Q: What is the target?

A: A BMERB domain-containing protein from Caenorhabditis, possibly just one domain of it. The binder is a nanobody.

Q: Here are the sequences, each numbered sequentially rather than by an antibody scheme.

Target: MSIDRGRSGTMERRQRLHDLVDLREELRDLQANLEHEELRFADAVKKRSSIMNRTDQEDSEDEDHFLESLRITEENIHSHRQKIMEIQGKIIDKKESILSLEILVKLEENR

Starting nanobody: QVQLQESGGGLVQAGGSLRLSCAASGNTDIIFSMGWYRQAPGKEREFVAAILSGGSTDYADSVKGRFTISRDNAKNTVYLQMNSLKPEDTAVYYCASFLGTYWGQGTQVTVSS

Here is the predicted structure of the unmutated complex.
């Protein structure tokens, strides 16, 4: 029945529009988390640079403290890098999902 | 995949200005944020500036107030405006993706006293 098909299509479109709102909210949250982790990564990189550029002031008798400080900083850099890469992947996947759904909604408008 | 090409380096007197450019090409959809790094003779490469995924900027303490990073998304290009240059700013400057996965070849900046 054409009336039933029209009602089913309208309800499906409404559901897809709700899903789009949810996906877009999730994307905004991921983007905020990404920038937060990027700031933390930048801080860790700056700390590493500060440690590495003190060579004219330090000598081998403080080597254990230097090496431990560097190790902690390298671990922090690695940890934030991994988190950033994970979030970037989720953002790429979310954008693909949003685009796919936007195309479907667009096709329904042209019917 | 991604190619980065720096330009704009050169010789300048102390107190002068230079503007570096970094053009990105290839699959730039995977580049969320960009940065500038520098390496002076006998020193480790150090962070200079970044423009983050949301447009926020961050700087090394040594360049704050003198350097400005910006982005032109239409051109896939990032800029580093360097003002009030000091001899200590002499280095090879590298454009890179923020995480350091992709790097340009570097451009020499020399600041004479």
């Amino acid at each position: 029945m054409s009336i039933d098909r029209g009602r089913s299509g309208t309800m499906e479109r409404r559901q897809r529009l709700h899903d789009l709102v949810d996906l877009r909210e999730e994307l905004r949250d991921l983007q905020a988390n990404l920038e937060h982790e990027e700031l933390r990564f930048a801080d860790a990189v700056k700390k590493r640079s500060s440690i590495m550029n003190r060579t004219d002031q330090e000598d081998s008798e403080d080597e254990d403290h230097f090496l431990e400080s560097l190790r902690i900083t390298e671990e922090n850099i690695h940890s934030h890098r991994q988190k950033i890469m994970e979030i970037q992947g989720k953002i790429i996947d979310k954008k693909e999902s949003i685009l796919s759904l936007e195309i479907l909604v667009k096709l329904e408008e042209n019917r | 995949q991604v190619q980065l090409q720096e330009s704009g380096g050169g010789l300048v007197q102390a107190g002068g200005s230079l503007r570096l450019s970094c053009a990105a090409s290839g699959n730039t959809d995977i580049i969320f944020s960009m940065g500038w790094y520098r390496q002076a003779p006998g020193k480790e490469r150090e962070f200079v500036a970044a423009i983050l995924s949301g447009g926020s900027t961050d700087y090394a303490d040594s360049v704050k107030g003198r350097f400005t990073i910006s982005r032109d998304n239409a051109k896939n290009t990032v800029y580093l405006q360097m003002n009030s240059l000091k001899p200590e700013d002499t280095a090879v400057y590298y454009c890179a993706s923020f995480l350091g996965t992709y790097w340009g070849q570097g451009t020499q900046v020399t600041v004479s006293s």

Where do they meet?

A: On a helical surface, where the target's acidic Glu35 and Glu38 and basic Lys46 and Arg81 lie among nonpolar residues such as Leu34, Leu39, Phe41 and Ile84. All the structures and binding effects here, however plausible, are computed and not measured.

Q: Do the nanobody replacements Phe32→Leu and Leu99→Glu leave the target bound more firmly than the starting design does?

A: No, less firmly, the predictions say. In CDR1, Leu32 keeps the target's Leu34 and Ile91 but loses Gln88 and Ile92. In CDR3, Glu99 keeps a backbone hydrogen bond to the target's Arg81 but leaves Phe41. Two backbone bonds to Glu35 also go, and a new salt bridge from the nanobody's Glu44 to Arg48 apparently cannot compensate. The start remains the working design.

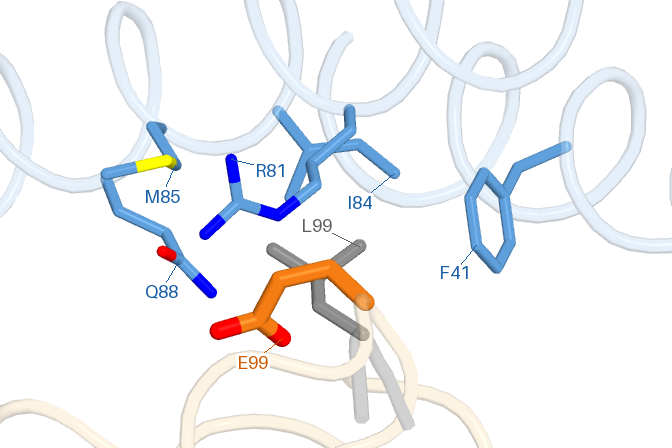
Leu99→Glu near Phe41, Arg81 and Ile84, with the old side chain gray, the new one orange and target residues blue. The close-ups each come from a single predicted structure, whose polar contacts are dashed; the text counts only contacts that most of the models share.

Q: Is the mutant with Leu52→Asn and Phe98→Lys worse at binding than the working design?

A: Yes, it is predicted to be far worse. Leu52 in CDR2 rests against the target's Glu35, Glu38 and Leu39, and Phe98 in CDR3 against Glu38 and Phe41. Losing both nonpolar side chains may be too costly, but the mutant cannot be placed reliably, so the cause is uncertain.

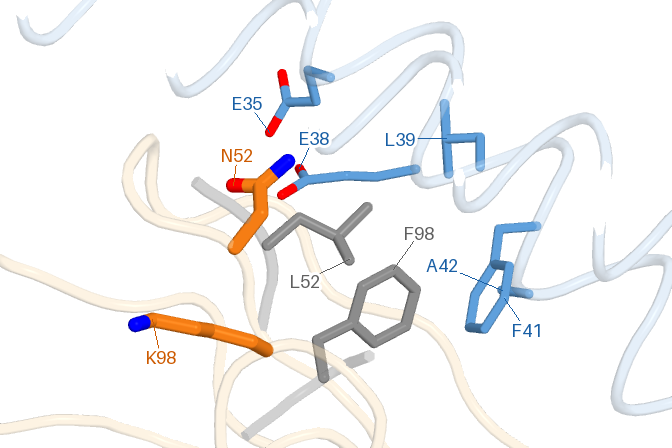
Leu52→Asn and Phe98→Lys laid onto the earlier pose, near Glu38, Leu39 and Phe41.

Q: Any binding benefit from Phe32→Thr with Ser33→Asn?

A: None, the pair is a large predicted liability. Threonine offers less surface than the Phe32 ring, and asparagine may not reproduce Ser33's hydrogen bond to the target's Glu38. With no dependable pose, both explanations are tentative.

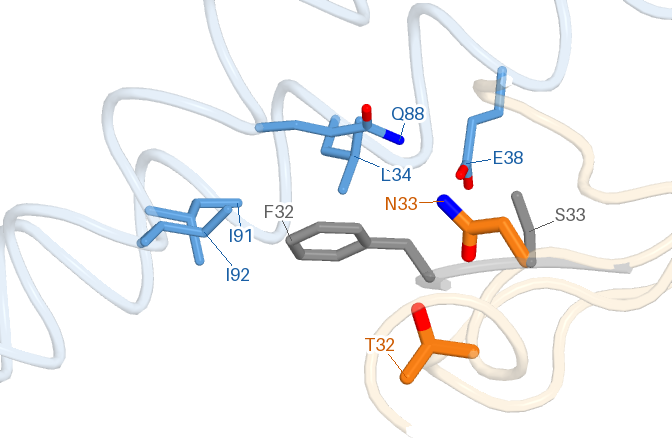
Phe32→Thr and Ser33→Asn laid onto the earlier pose, near Leu34, Glu38 and Ile91.

Q: How do Phe32→Asn and Leu99→Thr affect the thermodynamic favourability of binding?

A: The computed favourability goes down. Asn32 retains only the target's Leu34, and Thr99 stays with Arg81 and Ile84 but misses Phe41. The smaller, more polar side chains probably cover too little nonpolar surface in this pose.

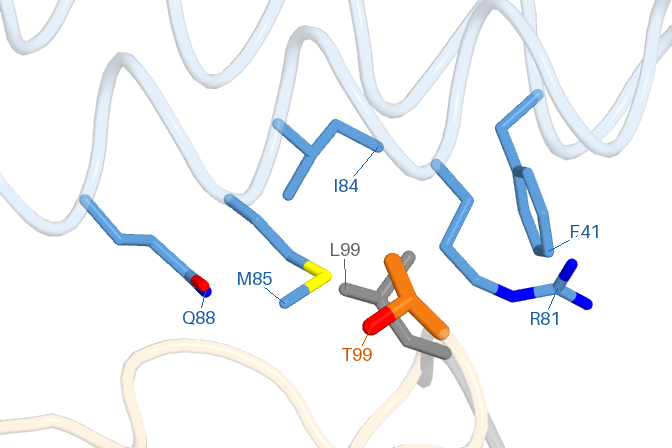
Leu99→Thr near Phe41, Arg81 and Ile84.

Q: Does binding survive Leu52→Met and Asp58→Leu intact?

A: Yes, and it is predicted to improve. Met52 lies against the same target residues as leucine, Glu35, Glu38 and Leu39. Also in CDR2, Leu58 gives up aspartate's salt bridge to Lys46 and only grazes Leu39 and Ala42. These contacts don't explain the gain, but both replacements enter the working design.

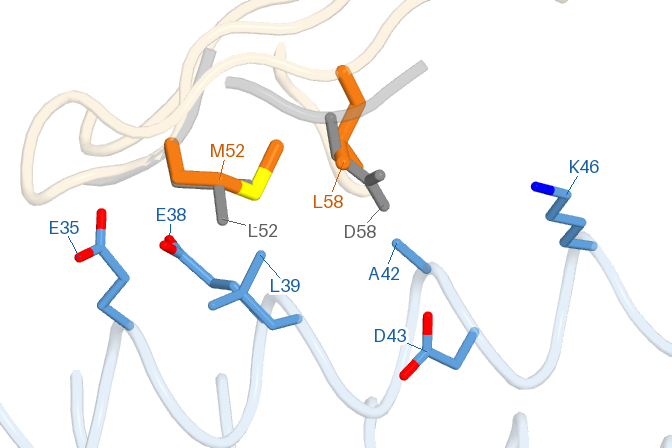
Leu52→Met and Asp58→Leu near Glu35, Leu39, Ala42 and Lys46.

Q: Would Ser33→Lys with Ser56→Glu hold the target more firmly than the working design does?

A: No, far less firmly in the model. Ser33 hydrogen-bonds to the target's Glu38, and Ser56 in CDR2 to Glu35. Lysine may be too long despite its complementary charge, and Glu56 would bring one acid up to another. No trustworthy pose emerges to confirm either idea.

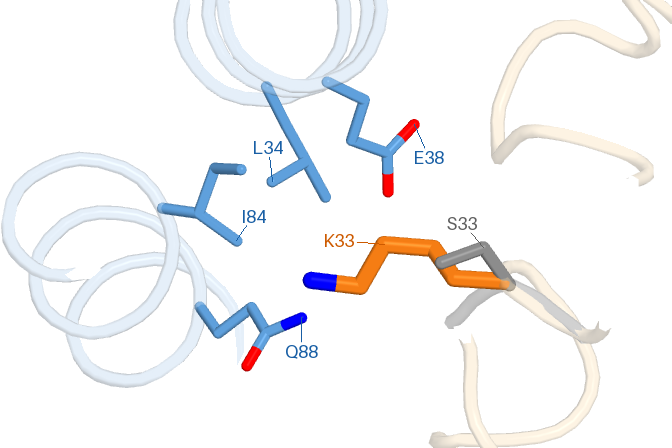
Ser33→Lys laid onto the earlier pose, near Leu34, Glu38 and Gln88.

Q: Is the mutant carrying Ser56→Ile and Leu58→Phe a poorer binder?

A: Yes, a much poorer one by prediction. Ile56 keeps the backbone bond to the target's Glu35 and leans on Glu35 and Leu39, but has no hydroxyl for serine's other bond. Phe58 makes no lasting contact. The added bulk may fit badly along this part of CDR2.

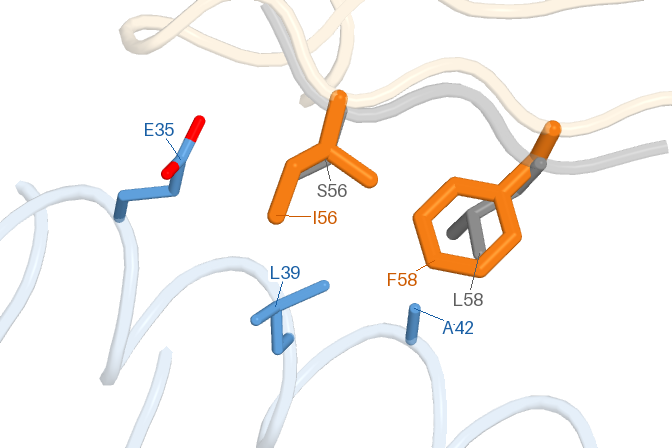
Ser56→Ile and Leu58→Phe near Glu35, Leu39 and Ala42.

Q: Is anything gained from Met52→Ala and Gly100→Glu?

A: Yes, there is a predicted benefit. Ala52 still meets the target's Glu35, Glu38 and Leu39, while Glu100 in CDR3 forms a salt bridge with Arg48, where glycine had no steady partner. The pose shifts: framework residues Tyr37 and Phe47 reach the target's Val45, and Glu44 reaches the target's own Met52, while CDR1 loses contacts with Leu34, Gln88 and Ile92. Either replacement could contribute, and both join the working design.

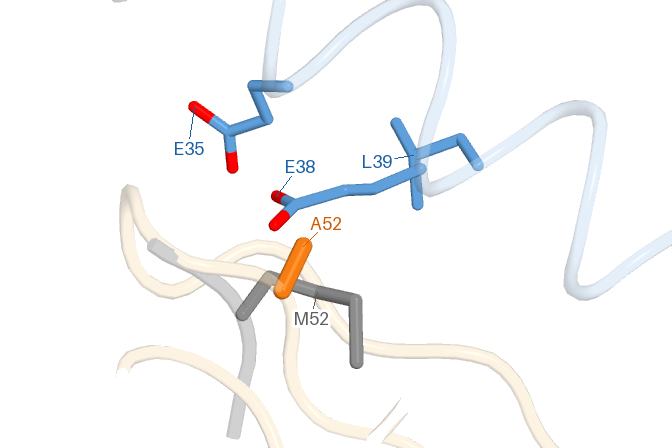
Met52→Ala near Glu35, Glu38 and Leu39.

Q: What do Ser33→Asp and Gly54→Thr do to the favourability of binding?

A: It drops steeply in the predictions. Asp33 replaces a hydrogen-bond donor with an acid beside the target's Glu38, and Thr54 adds a branched side chain where CDR2 skims Glu35. Repulsion and crowding are plausible, though the mutant's placement is too uncertain to tell.

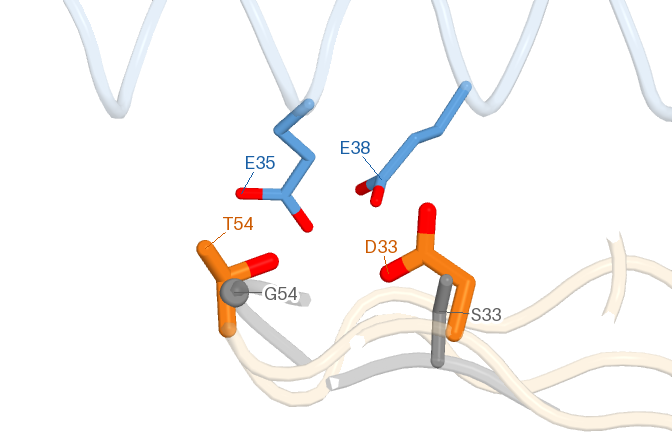
Ser33→Asp and Gly54→Thr laid onto the earlier pose, near Glu35 and Glu38.

Q: Does binding come through Ala52→Arg and Ser56→Met unharmed?

A: No, it is expected to weaken greatly. Ala52 and Ser56 both sit against the target's Glu35 and Leu39. Arginine could pair with an acid, but two long side chains may not fit here together. Again there is no reliable pose to inspect.

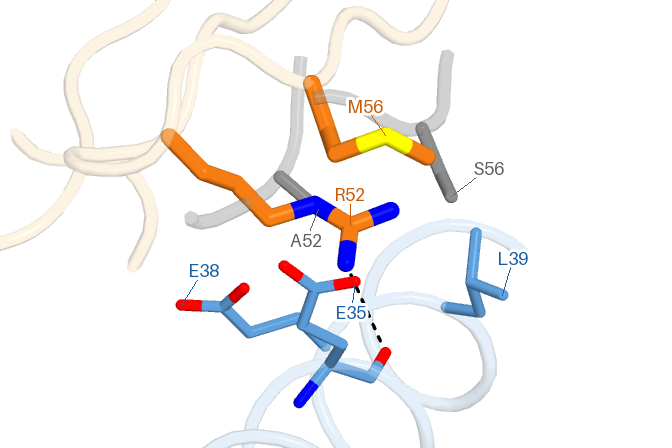
Ala52→Arg and Ser56→Met near Glu35, Glu38 and Leu39.

Q: Do Ser56→His and Leu99→Ile give a firmer hold on the target?

A: No, the predicted hold is weaker. His56 keeps the backbone bond to the target's Glu35 but loses serine's other bond, and Leu58 comes away from Asp43 and Lys46. Ile99 keeps leucine's contacts and adds Met85, and Phe32 regains Leu34 and Gln88. Bulk at position 56 may outweigh those gains.

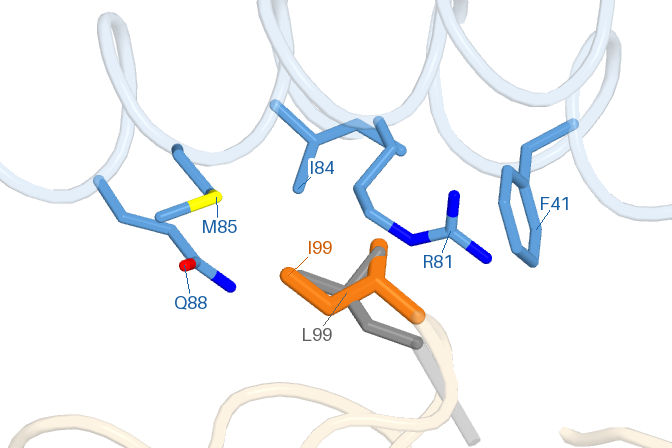
Leu99→Ile near Phe41, Arg81, Ile84 and Met85.

Q: Is the mutant with Ser56→Gly and Phe98→Gln worse at binding?

A: No, it is predicted to be better. Gly56 keeps only the backbone bond to the target's Glu35. Gln98 gives up the ring's contacts with Glu38, Phe41 and Ala42 and merely brushes Gln88, and Ser33 loses its hydrogen bond to Glu38. These losses don't explain an improvement, though less bulk might let the loops settle more comfortably. Both replacements are carried into the working design.

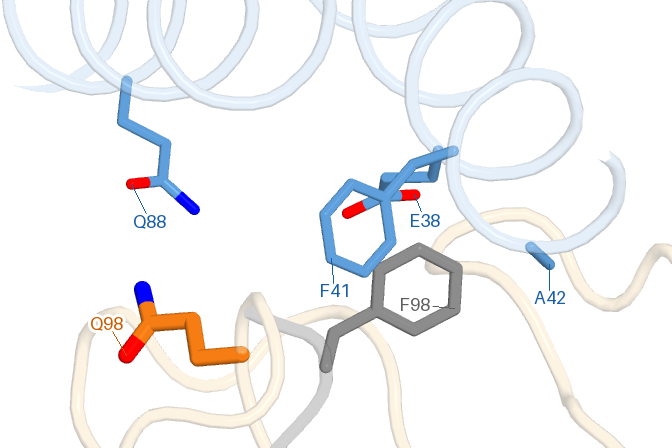
Phe98→Gln near Glu38, Phe41, Ala42 and Gln88.

Q: Any benefit from Ser53→Lys with Thr57→Ser, both in CDR2?

A: None, they are a severe liability in the model. Ser53 hydrogen-bonds to the target's Glu38 through both backbone and side chain, whereas Lys53 hardly reaches it. Gly55 also loses a backbone bond to Glu35. Ser57 grazes Leu39 just as threonine does, so position 53 is the likelier cause.

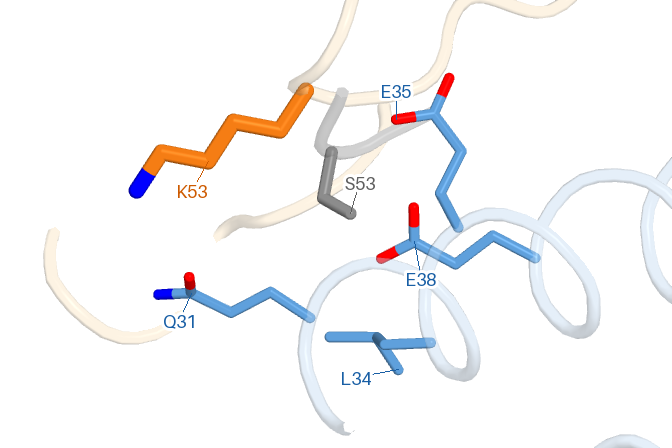
Ser53→Lys near Leu34, Glu35 and Glu38.

Q: How does the favourability of binding respond to Ser33→Gln and Gly54→Ala?

A: The computed favourability is essentially unaffected. Gln33 rests against the target's Glu38, as Ser33 now does, with no hydrogen bond left to lose. Ala54 and Ser53 gain backbone bonds to Glu35, while Ala52 and Gly55 lose their contacts with it. The exchange seems even, and the working design stays.

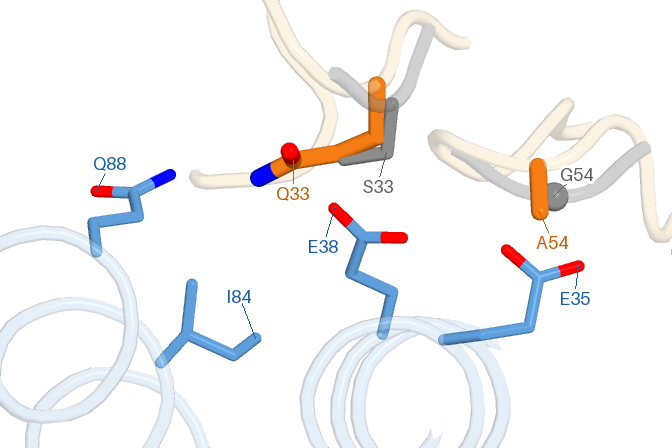
Ser33→Gln and Gly54→Ala near Glu35 and Glu38.

Q: Does binding survive Asp29→Phe and Ser53→Thr?

A: Yes, it is predicted to stay about the same. Position 29 in CDR1 has no steady target contact with either side chain. Thr53 keeps both bonds to the target's Glu38, presumably because it retains a short-reach hydroxyl. Ala52 and Gly55 lose Glu35 at no evident cost, and neither replacement is kept.

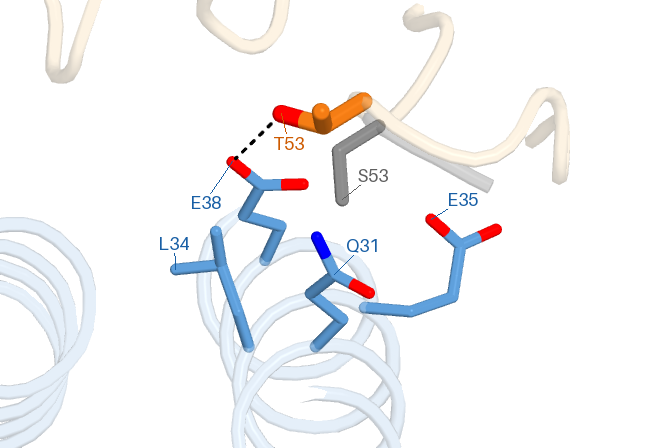
Ser53→Thr near Leu34, Glu35 and Glu38.

Q: Is the target bound more firmly with Gly54→Ala and Leu99→Met?

A: No, about as firmly, according to the model. Ala54 comes with the same exchange of contacts at the target's Glu35 as before. Met99 keeps Phe41, Arg81 and Ile84 and adds Met85, but loses the backbone bond to Arg81, while Gln98 reaches Ile84. Gains and losses appear to balance, so the working design is unchanged.

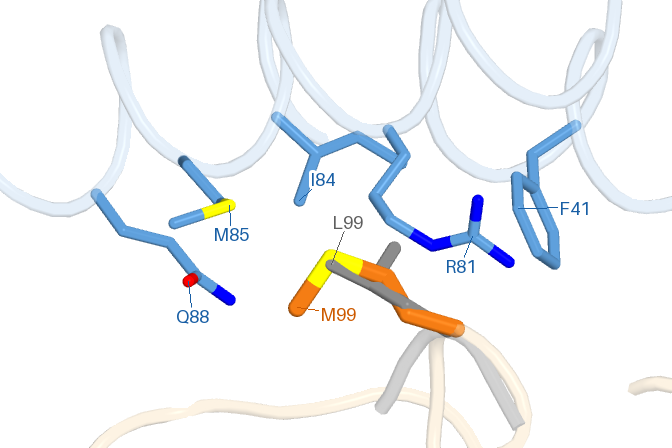
Leu99→Met near Phe41, Arg81, Ile84 and Met85.

Q: Is the mutant with Phe32→Asp and Leu99→Val a worse binder?

A: No, its predicted binding is comparable. Asp32 gives up the target's Leu34 and Gln88 and sits near the like-charged Glu38, and Val99 loses Phe41. A new salt bridge from Glu100 to the target's Arg81 may compensate, or the shifted pose may depend less on these side chains. Neither replacement is carried forward.

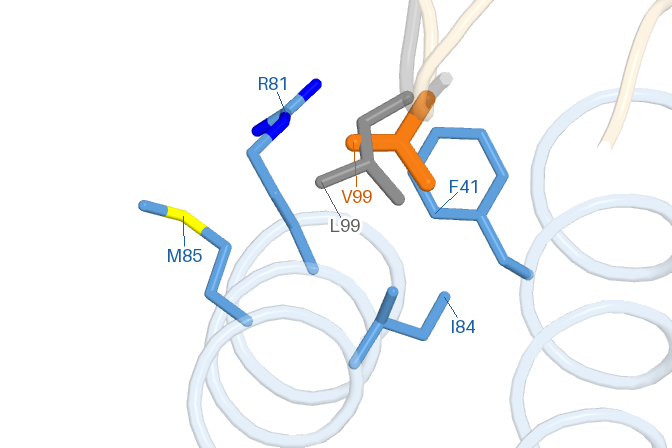
Leu99→Val near Phe41, Arg81 and Ile84.

Q: Which design is best overall?

A: The working design, with Leu52→Ala, Ser56→Gly, Asp58→Leu, Phe98→Gln and Gly100→Glu. It is predicted to bind far better than the start, with a confidently modelled interface.

Final nanobody: QVQLQESGGGLVQAGGSLRLSCAASGNTDIIFSMGWYRQAPGKEREFVAAIASGGGTLYADSVKGRFTISRDNAKNTVYLQMNSLKPEDTAVYYCASQLETYWGQGTQVTVSS

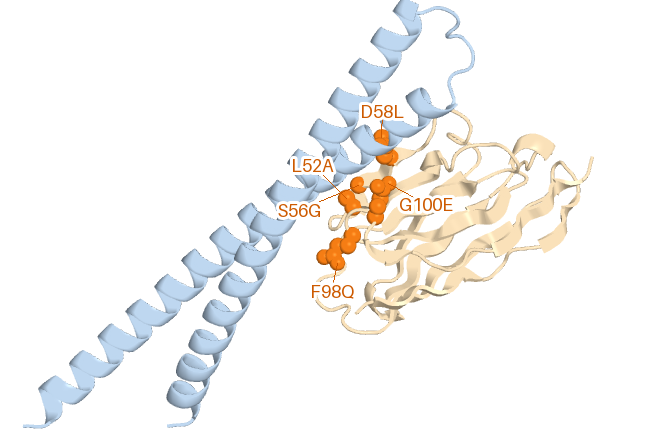
The whole final complex, with the target pale blue, the nanobody pale orange and side chains that differ from the start as orange spheres.

Q: What does this target want from a binder?

A: Since the replacements come in pairs, single-position preferences are inferences. The predictions favor a compact CDR2 against the target's Glu35, Glu38 and Leu39: alanine at 52, a small hydroxyl side chain at 53, glycine or alanine at 54, and glycine at 56, with backbone groups supplying much of the hydrogen bonding. The nanobody's Leu58 lies along Ala42, Asp43 and Lys46, Tyr59 and Asp61 also engage Lys46, and Tyr37 and Phe47 cover Val45.

In CDR3, they favor a nonpolar residue such as leucine at 99, against the target's Phe41, Arg81 and Ile84, and glutamate at 100 to pair with Arg48. Position 98 needs no ring, and Phe32 appears more dispensable in the final design than at the start.

They disfavor bulk at 56, charge at 33, and lysine at 53 or arginine at 52. Near this target's glutamates, a close fit seems to matter more than an opposite charge.